# Mutating a helical minibinder against a putative adenosine deaminase

The starting design is an 87-residue minibinder that rests its first and fourth helices against a mostly helical patch of a putative adenosine deaminase from leotiomyceta.

Target sequence: MEADFIHDLPKLELHVHIEGTLTPELRWQLAIKNNVQLPYDSLDALRGSYQTMYNHRKELHGDNGLPTFLEAYYGGMEVLRTEDDFYELSMQYFRKASSMNVRYAEPFFDIQAHTRRGVPVTAVMEGLKRAKIDVLSELKIHCKWVLCFLRDMSPESAMEAYEACRPYQGSVFCGVGLDSNEYDRPPTLFDAIFQRARADGLKITSHCDVGQKDTHEHILQVANSIAGYGTDRIDHGLNAAEKPKLIELIKQKDLGMTLCPHAYHRRNPTEYVFPLVRKLFDAGIKITVNSDDPTYMHNMWVEDNLRLVQEHCSFGHREMIQLQANSVAIAWCDEGLKIRLYNELTDFAQKWSPT

Starting design: SALSILRELQRLMAANAKFAATLKQAKLTIKAFKKEGIKTSPPAEAVRLAKKLKKTIEASDESSEDDRQRVTRVQLKLTKATVQVLL

Predicted complex (target, then binder):
Amino acid sequence: MEADFIHDLPKLELHVHIEGTLTPELRWQLAIKNNVQLPYDSLDALRGSYQTMYNHRKELHGDNGLPTFLEAYYGGMEVLRTEDDFYELSMQYFRKASSMNVRYAEPFFDIQAHTRRGVPVTAVMEGLKRAKIDVLSELKIHCKWVLCFLRDMSPESAMEAYEACRPYQGSVFCGVGLDSNEYDRPPTLFDAIFQRARADGLKITSHCDVGQKDTHEHILQVANSIAGYGTDRIDHGLNAAEKPKLIELIKQKDLGMTLCPHAYHRRNPTEYVFPLVRKLFDAGIKITVNSDDPTYMHNMWVEDNLRLVQEHCSFGHREMIQLQANSVAIAWCDEGLKIRLYNELTDFAQKWSPT
Amino acid sequence: SALSILRELQRLMAANAKFAATLKQAKLTIKAFKKEGIKTSPPAEAVRLAKKLKKTIEASDESSEDDRQRVTRVQLKLTKATVQVLL
């Protein structure tokens, strides 16, 4: 039987939003279950709306006649109401992840996106907790959740949300992050919550969106200033490749970066995105490859993102294994699990490079 | 092959009862790499880390969580070094 290298490669995924894995099929099922009225006459109409969103990315430079990605992302969440819904959403992702040989994941969840709609913290947390347990037992995948704050909401609201989530530290989440709309919302606005989370023993990270106004300054703040000396990882941050001083700082601090190539490529030319990816890799920075919000981004999962860098960065088998080794190095799991993950990579590499 | 020898070294070092044999075999592997003109930095570092792992285990109390963590940290460094040799 012919082996597929990228399909069979043991993978880690460190940048995926669990809400961004909501399929039209599950969304339809949950709408029925929860008596949520959707503006679609059928499941096929709902599927069509995803396809419409995919097909307009190139023609919509500057045209705001269609919902933004964020509007579609948050709009899809209206069906997520109960503990079982968050459990099923999680299991849907992990069954897909299992099919691509994902062995470990650190998905984000946006607690404020749910609580502002009246969903209790306990519903979200207990669903994610059950999923973490069952994913390990049923699929042999390890999960550590990352609690993200919406940066277009106030820093005070982030602190309130964090306090409400504290009883679930460790049992559910192992770190905190910052996502959503970055425009005029620099990371330093949230420095207090980052300081608090780190003091409480959590890992910290922040999004630095590609092409964002002031993106180089935001990357600098994340890498060097937040919580005194910078975060533990950078989410996105591709534009660091444009500034030699940022590359050297990231290398000096040994910071990992969670890149999402298709998320960038859907809005930017090939000749812009992939040379920057390659430059960070060649500089020795621990970059990783991730899917971000796959069901909202042309149904492009982690496996598909790896194929993009294979094609457009000329990453061969050695580079692919190095990308996964980078993921193990920057993952927020215990050292015992890292040993096991490195061993899986070693065993895989031996099978593809026989003596 | 070089890869097969390094994987065997890693497995042997995971088995406490075979540590002395592992260190002897790691040294022979490094000597073979040097004779063949292969860069020995990753294999030499793997041998150094295997010796450190053995020493750390010998100084450890198995019932001590701190000592178990110290052993795990050295083992992690060795497995990471092994991956880099394969690349």

On binder helix 4, Leu76 lies against target Glu335, Lys338, Ile339 and Tyr342, and the binder's Lys80 and Val83 meet the same tyrosine. The binder's terminal Leu87 reaches target Arg318, Ile321 and Gln322. From binder helix 1, Arg7 and Arg11 form salt bridges with target Asp347.

All structures here, and all gains, losses and neutral outcomes, are computed estimates rather than measurements. Each design is built from and compared with the template, meaning the best design so far. Mutations are always in the binder, and target residues are marked as such.

## Threonine 79 to serine

Does changing threonine 79 to serine undermine what the template already does well?

Result: No, it is predicted to build on it. On helix 4, Thr79 only grazes target Ile339, Tyr342 and Asn343, whereas Ser79 settles against the first two. Shedding a methyl group may let the helix sit closer. This design becomes the template.

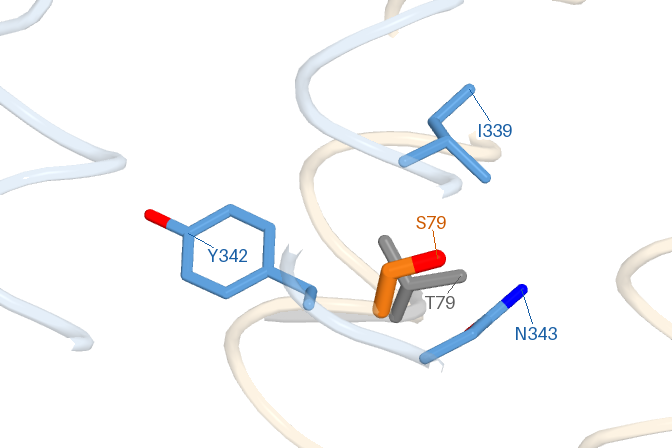
Threonine 79 to serine beside target Ile339, Tyr342 and Asn343, with the old side chain gray, the new one orange and target residues blue. Dashes in these pictures mark polar contacts in a single prediction; some don't hold up in repeat predictions, and the text doesn't count them.

## Leucine 76 to threonine and leucine 87 to glutamine

Is changing leucine 76 to threonine and leucine 87 to glutamine harmful or helpful?

Result: Very harmful, by prediction. Leu76 nestles among four target residues, including Ile339 and Tyr342, while Leu87 covers target Arg318 and Ile321. The variant cannot be placed reliably, so its contacts are unknown. Lost hydrophobic packing is a plausible cause, but neither mutation can be blamed alone. Both leucines stay.

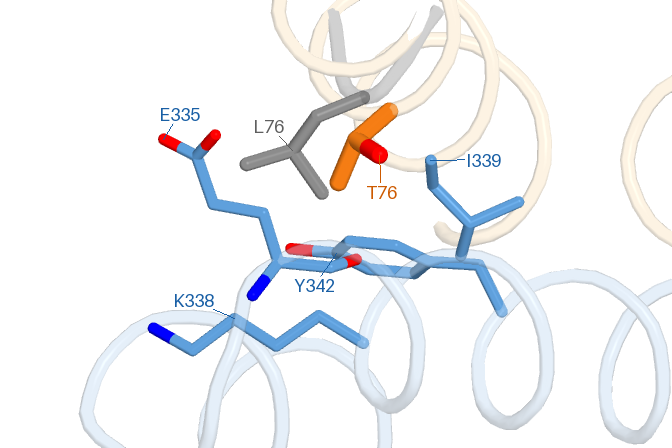
Leucine 76 to threonine, overlaid on the earlier pose, near target Glu335, Lys338, Ile339 and Tyr342.

## Serine 79 to glycine

Should I expect changing serine 79 to glycine to boost binding?

Result: No, expect a steep decline. Ser79 rests on target Ile339 and Tyr342, but with glycine no dependable arrangement emerges. Smaller is not always better: glycine has no side chain to pack and may also loosen helix 4. Serine is retained.

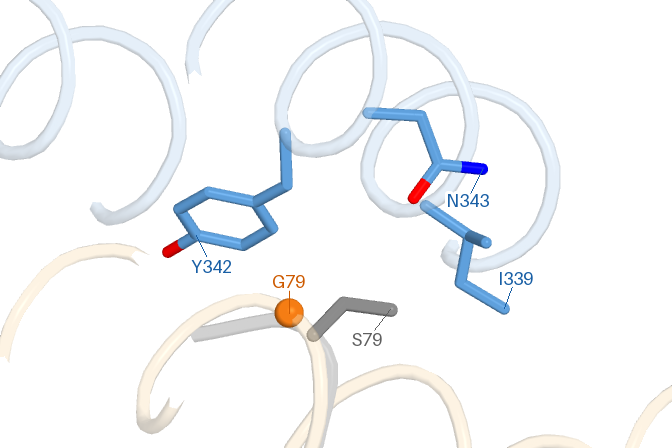
Serine 79 to glycine beside target Ile339, Tyr342 and Asn343.

## Leucine 86 to threonine

If leucine 86 changes to threonine, is the complex more or less stable?

Result: Much less stable, as modelled. In the template, Leu86 ends helix 4 against target Thr346, Ala349 and Gln350. The variant's position on the target is uncertain. Threonine, being shorter, more polar and less suited to helices, probably covers this patch poorly. The template stands.

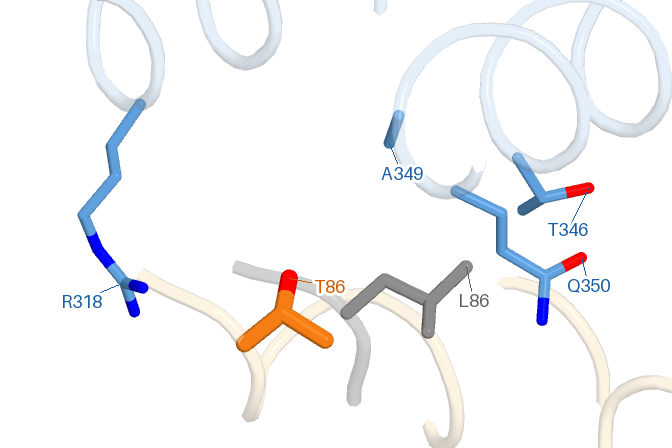
Leucine 86 to threonine, overlaid on the earlier pose, near target Arg318, Thr346, Ala349 and Gln350.

## Leucine 86 to phenylalanine

Is binding diminished in the leucine 86 to phenylalanine variant?

Result: No; predicted binding is enhanced. Phe86 meets target Thr346, Ala349 and Gln350, just as leucine does, and its broad ring may cover them more fully. Together with the threonine result, this suggests a preference for a large nonpolar side chain. Phe86 joins Ser79 in the template.

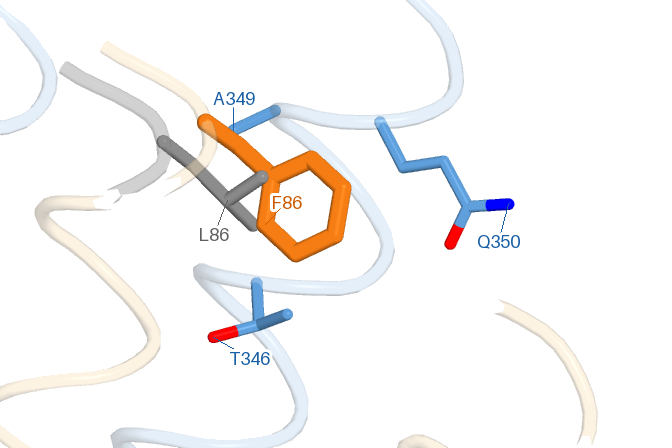
Leucine 86 to phenylalanine beside target Thr346, Ala349 and Gln350.

## Arginine 73 to glycine and leucine 87 to isoleucine

Does changing arginine 73 to glycine and leucine 87 to isoleucine undermine the template?

Result: Yes, severely, according to the prediction. Arg73 only brushes target Glu335. Leu87 leans on target Arg318 and Ile321 and hydrogen bonds to that arginine through its backbone. The variant has no trustworthy placement. Glycine may destabilize helix 4, or isoleucine's different branching may fit badly, but the effects cannot be separated. Neither mutation is kept.

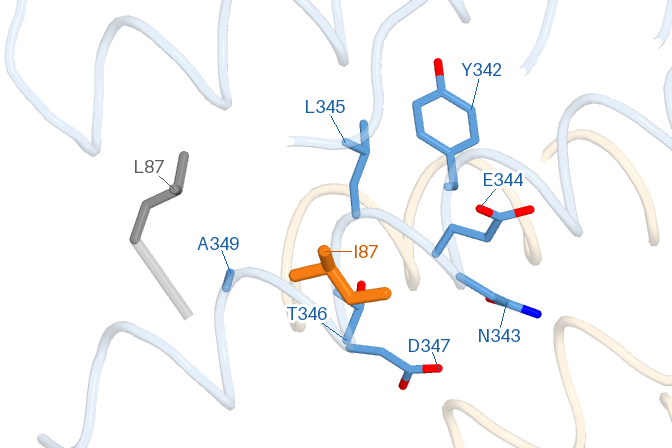
Leucine 87 to isoleucine, overlaid on the earlier pose, with target residues including Tyr342, Thr346 and Ala349.

## Glutamine 75 to glutamate

Is changing glutamine 75 to glutamate harmful or helpful?

Result: Harmful, the calculation suggests. Both side chains reach from helix 4 to target Ile339, so the contacts do not explain the decline. A negative charge may be unwelcome on a target helix that also carries Glu335. Gln75 remains.

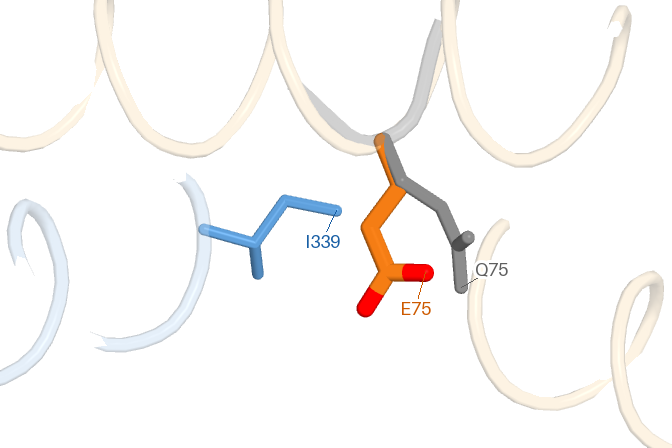
Glutamine 75 to glutamate beside target Ile339.

## Glutamine 10 to serine and leucine 87 to methionine

Should I expect a boost from changing glutamine 10 to serine and leucine 87 to methionine?

Result: No, expect about the same binding. On helix 1, Ser10 gives up glutamine's faint contact with target Asn343. Met87 packs against target Arg318, Ile321 and Gln322 but lacks the backbone hydrogen bond, and Phe86 slips off target Ala349. Flexible, nonpolar methionine seems a fair substitute for leucine in this pairing. The template is unchanged.

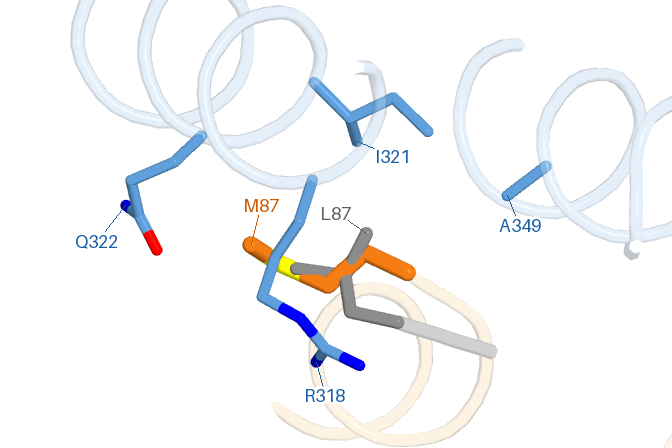
Leucine 87 to methionine with target Arg318, Ile321, Gln322 and Ala349.

## Serine 41 to alanine

If serine 41 changes to alanine, is the complex more or less stable?

Result: Less stable, by prediction. Position 41, on helix 3, has no consistent contact with the target in either form. Binder Lys51 gains a salt bridge with target Asp347, so the contacts leave the decline unexplained. Ser41 stays.

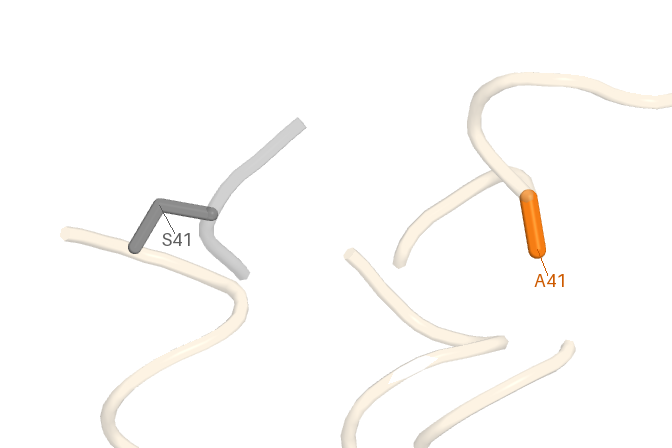
Serine 41 to alanine, with the old binder overlaid on the new pose and no target residue near enough to draw.

## Proline 43 to glutamine and arginine 73 to lysine

Is binding diminished by changing proline 43 to glutamine and arginine 73 to lysine?

Result: No; computed binding is greatly enhanced. Lys73 forms a salt bridge with target Glu335, which arginine hardly reaches. Binder Arg7 and Gln10 gain hydrogen bonds to target Gln350 and Thr346 respectively, although Phe86 loses contact with target Ala349. Neither residue at position 43 engages the target, but replacing proline may regularize helix 3. Credit belongs to the pair, and both enter the template.

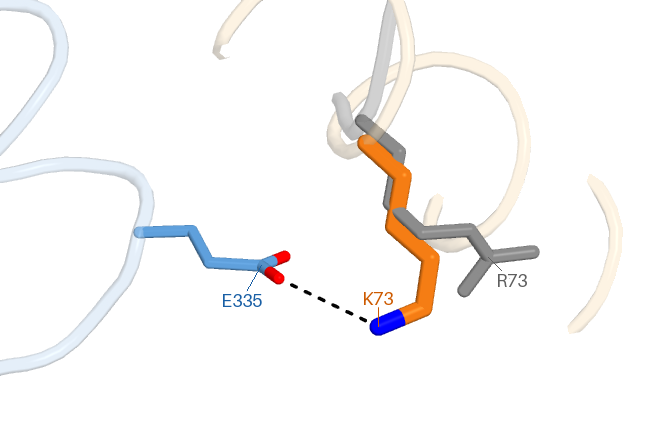
Arginine 73 to lysine beside target Glu335.

## Arginine 7 to glutamate and leucine 87 to aspartate

Does changing arginine 7 to glutamate and leucine 87 to aspartate undermine the template's strengths?

Result: Yes, the predicted loss is large. Arg7 hydrogen bonds to target Asn343 and Gln350 and pairs with target Asp347, while Glu7 holds none of these. Asp87 still touches target Arg318 but loses its hydrogen bond and its packing against target Ile321. Helix 1 sheds further contacts as helix 4 gains some. Repulsion from target Asp347 and lost hydrophobic contact could both contribute. Both mutations are discarded.

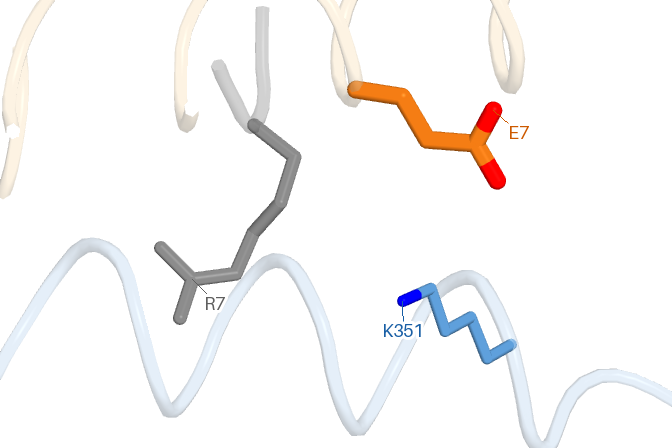
Arginine 7 to glutamate, with the old binder overlaid on the new pose, near target Lys351.

## Arginine 7 to serine and lysine 80 to tryptophan

Is changing arginine 7 to serine and lysine 80 to tryptophan harmful or helpful?

Result: Neither, as modelled. Of arginine's network, Ser7 keeps only a hydrogen bond to target Gln350. Lys80 rests on target Tyr342 close to the like charge of target Lys286. Trp80 removes that charge and packs against both, as well as target Ala325 and Ala329. A gain here may offset a loss at position 7, though neither is tested alone. The template stands.

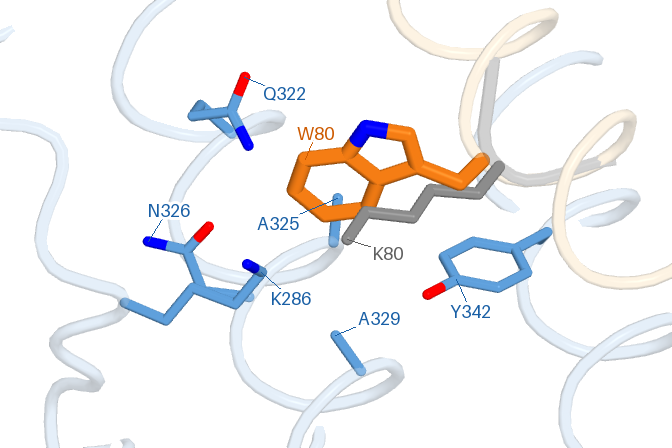
Lysine 80 to tryptophan among target residues including Lys286, Ala325, Ala329 and Tyr342.

## Threonine 72 to alanine

Should I expect changing threonine 72 to alanine to boost binding?

Result: No, expect essentially no change. On helix 4, Thr72 presses on target Glu335, whereas Ala72 merely skims it and target Ile339. Binder Lys73 also loses its salt bridge, which suggests that this bridge alone does not explain the earlier large gain. Thr72 is retained.

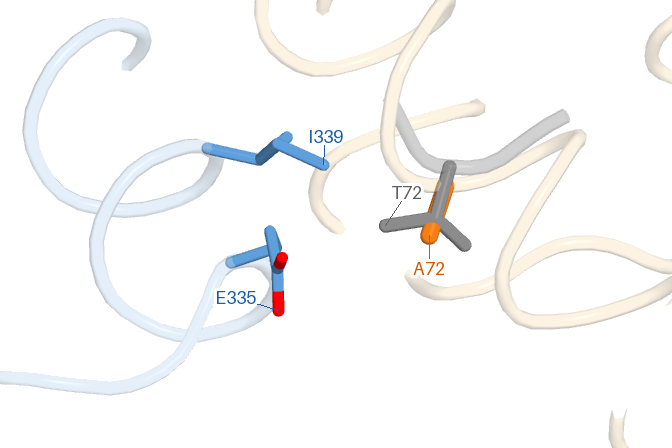
Threonine 72 to alanine beside target Glu335 and Ile339.

## Methionine 13 to leucine and serine 79 to isoleucine

If methionine 13 changes to leucine and serine 79 to isoleucine, is the complex more or less stable?

Result: Less stable, in the calculation. On helix 1, either residue at position 13 only grazes target Ile339. Ile79 contacts target Ile339, Tyr342 and Asn343 but cannot make the hydrogen bond that Ser79 now donates to the backbone of target Ile339. Binder Ala14 also parts from target Arg340. Branched bulk at position 79 may be the problem, as with threonine, although the paired mutation leaves doubt. Neither is adopted.

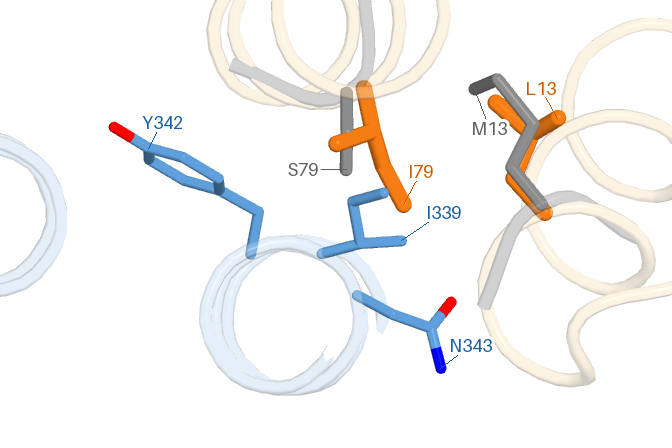
Serine 79 to isoleucine and methionine 13 to leucine near target Ile339, Tyr342 and Asn343.

## What this target wants

The best design overall carries threonine 79 to serine, leucine 86 to phenylalanine, proline 43 to glutamine and arginine 73 to lysine. It is predicted to bind far better than the start, with a confidently modelled interface.

Final design: SALSILRELQRLMAANAKFAATLKQAKLTIKAFKKEGIKTSPQAEAVRLAKKLKKTIEASDESSEDDRQRVTKVQLKLSKATVQVFL

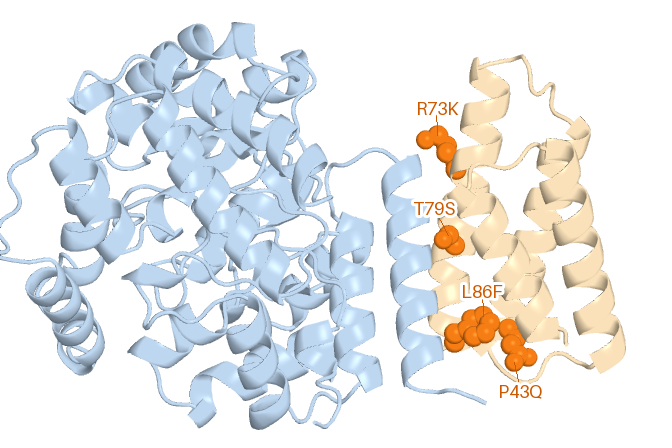
The final complex, with the target pale blue, the binder pale orange and side chains that differ from the start as orange spheres.

The predictions favor a largely nonpolar face on binder helix 4 and its tail: Leu76 and Val83 against target Tyr342, an aromatic ring at position 86 over target Thr346 and Gln350, and leucine, or perhaps methionine, at position 87 beside target Ile321. At position 79 they favor serine, which is small yet able to hydrogen bond.

Around this face, they favor Arg7 and Gln10 making polar contacts along the target's Asn343 to Gln350 stretch, and Lys73 together with Gln43. Position 72 tolerates alanine, and position 80 accepts tryptophan when paired with Ser7.

They disfavor glycine in helix 4, branched residues at position 79, polar replacements for the interface leucines, alanine at position 41, and added negative charge facing the target helix that bears Glu335 and Asp347. Some of these warnings rest on paired mutations and are correspondingly less certain.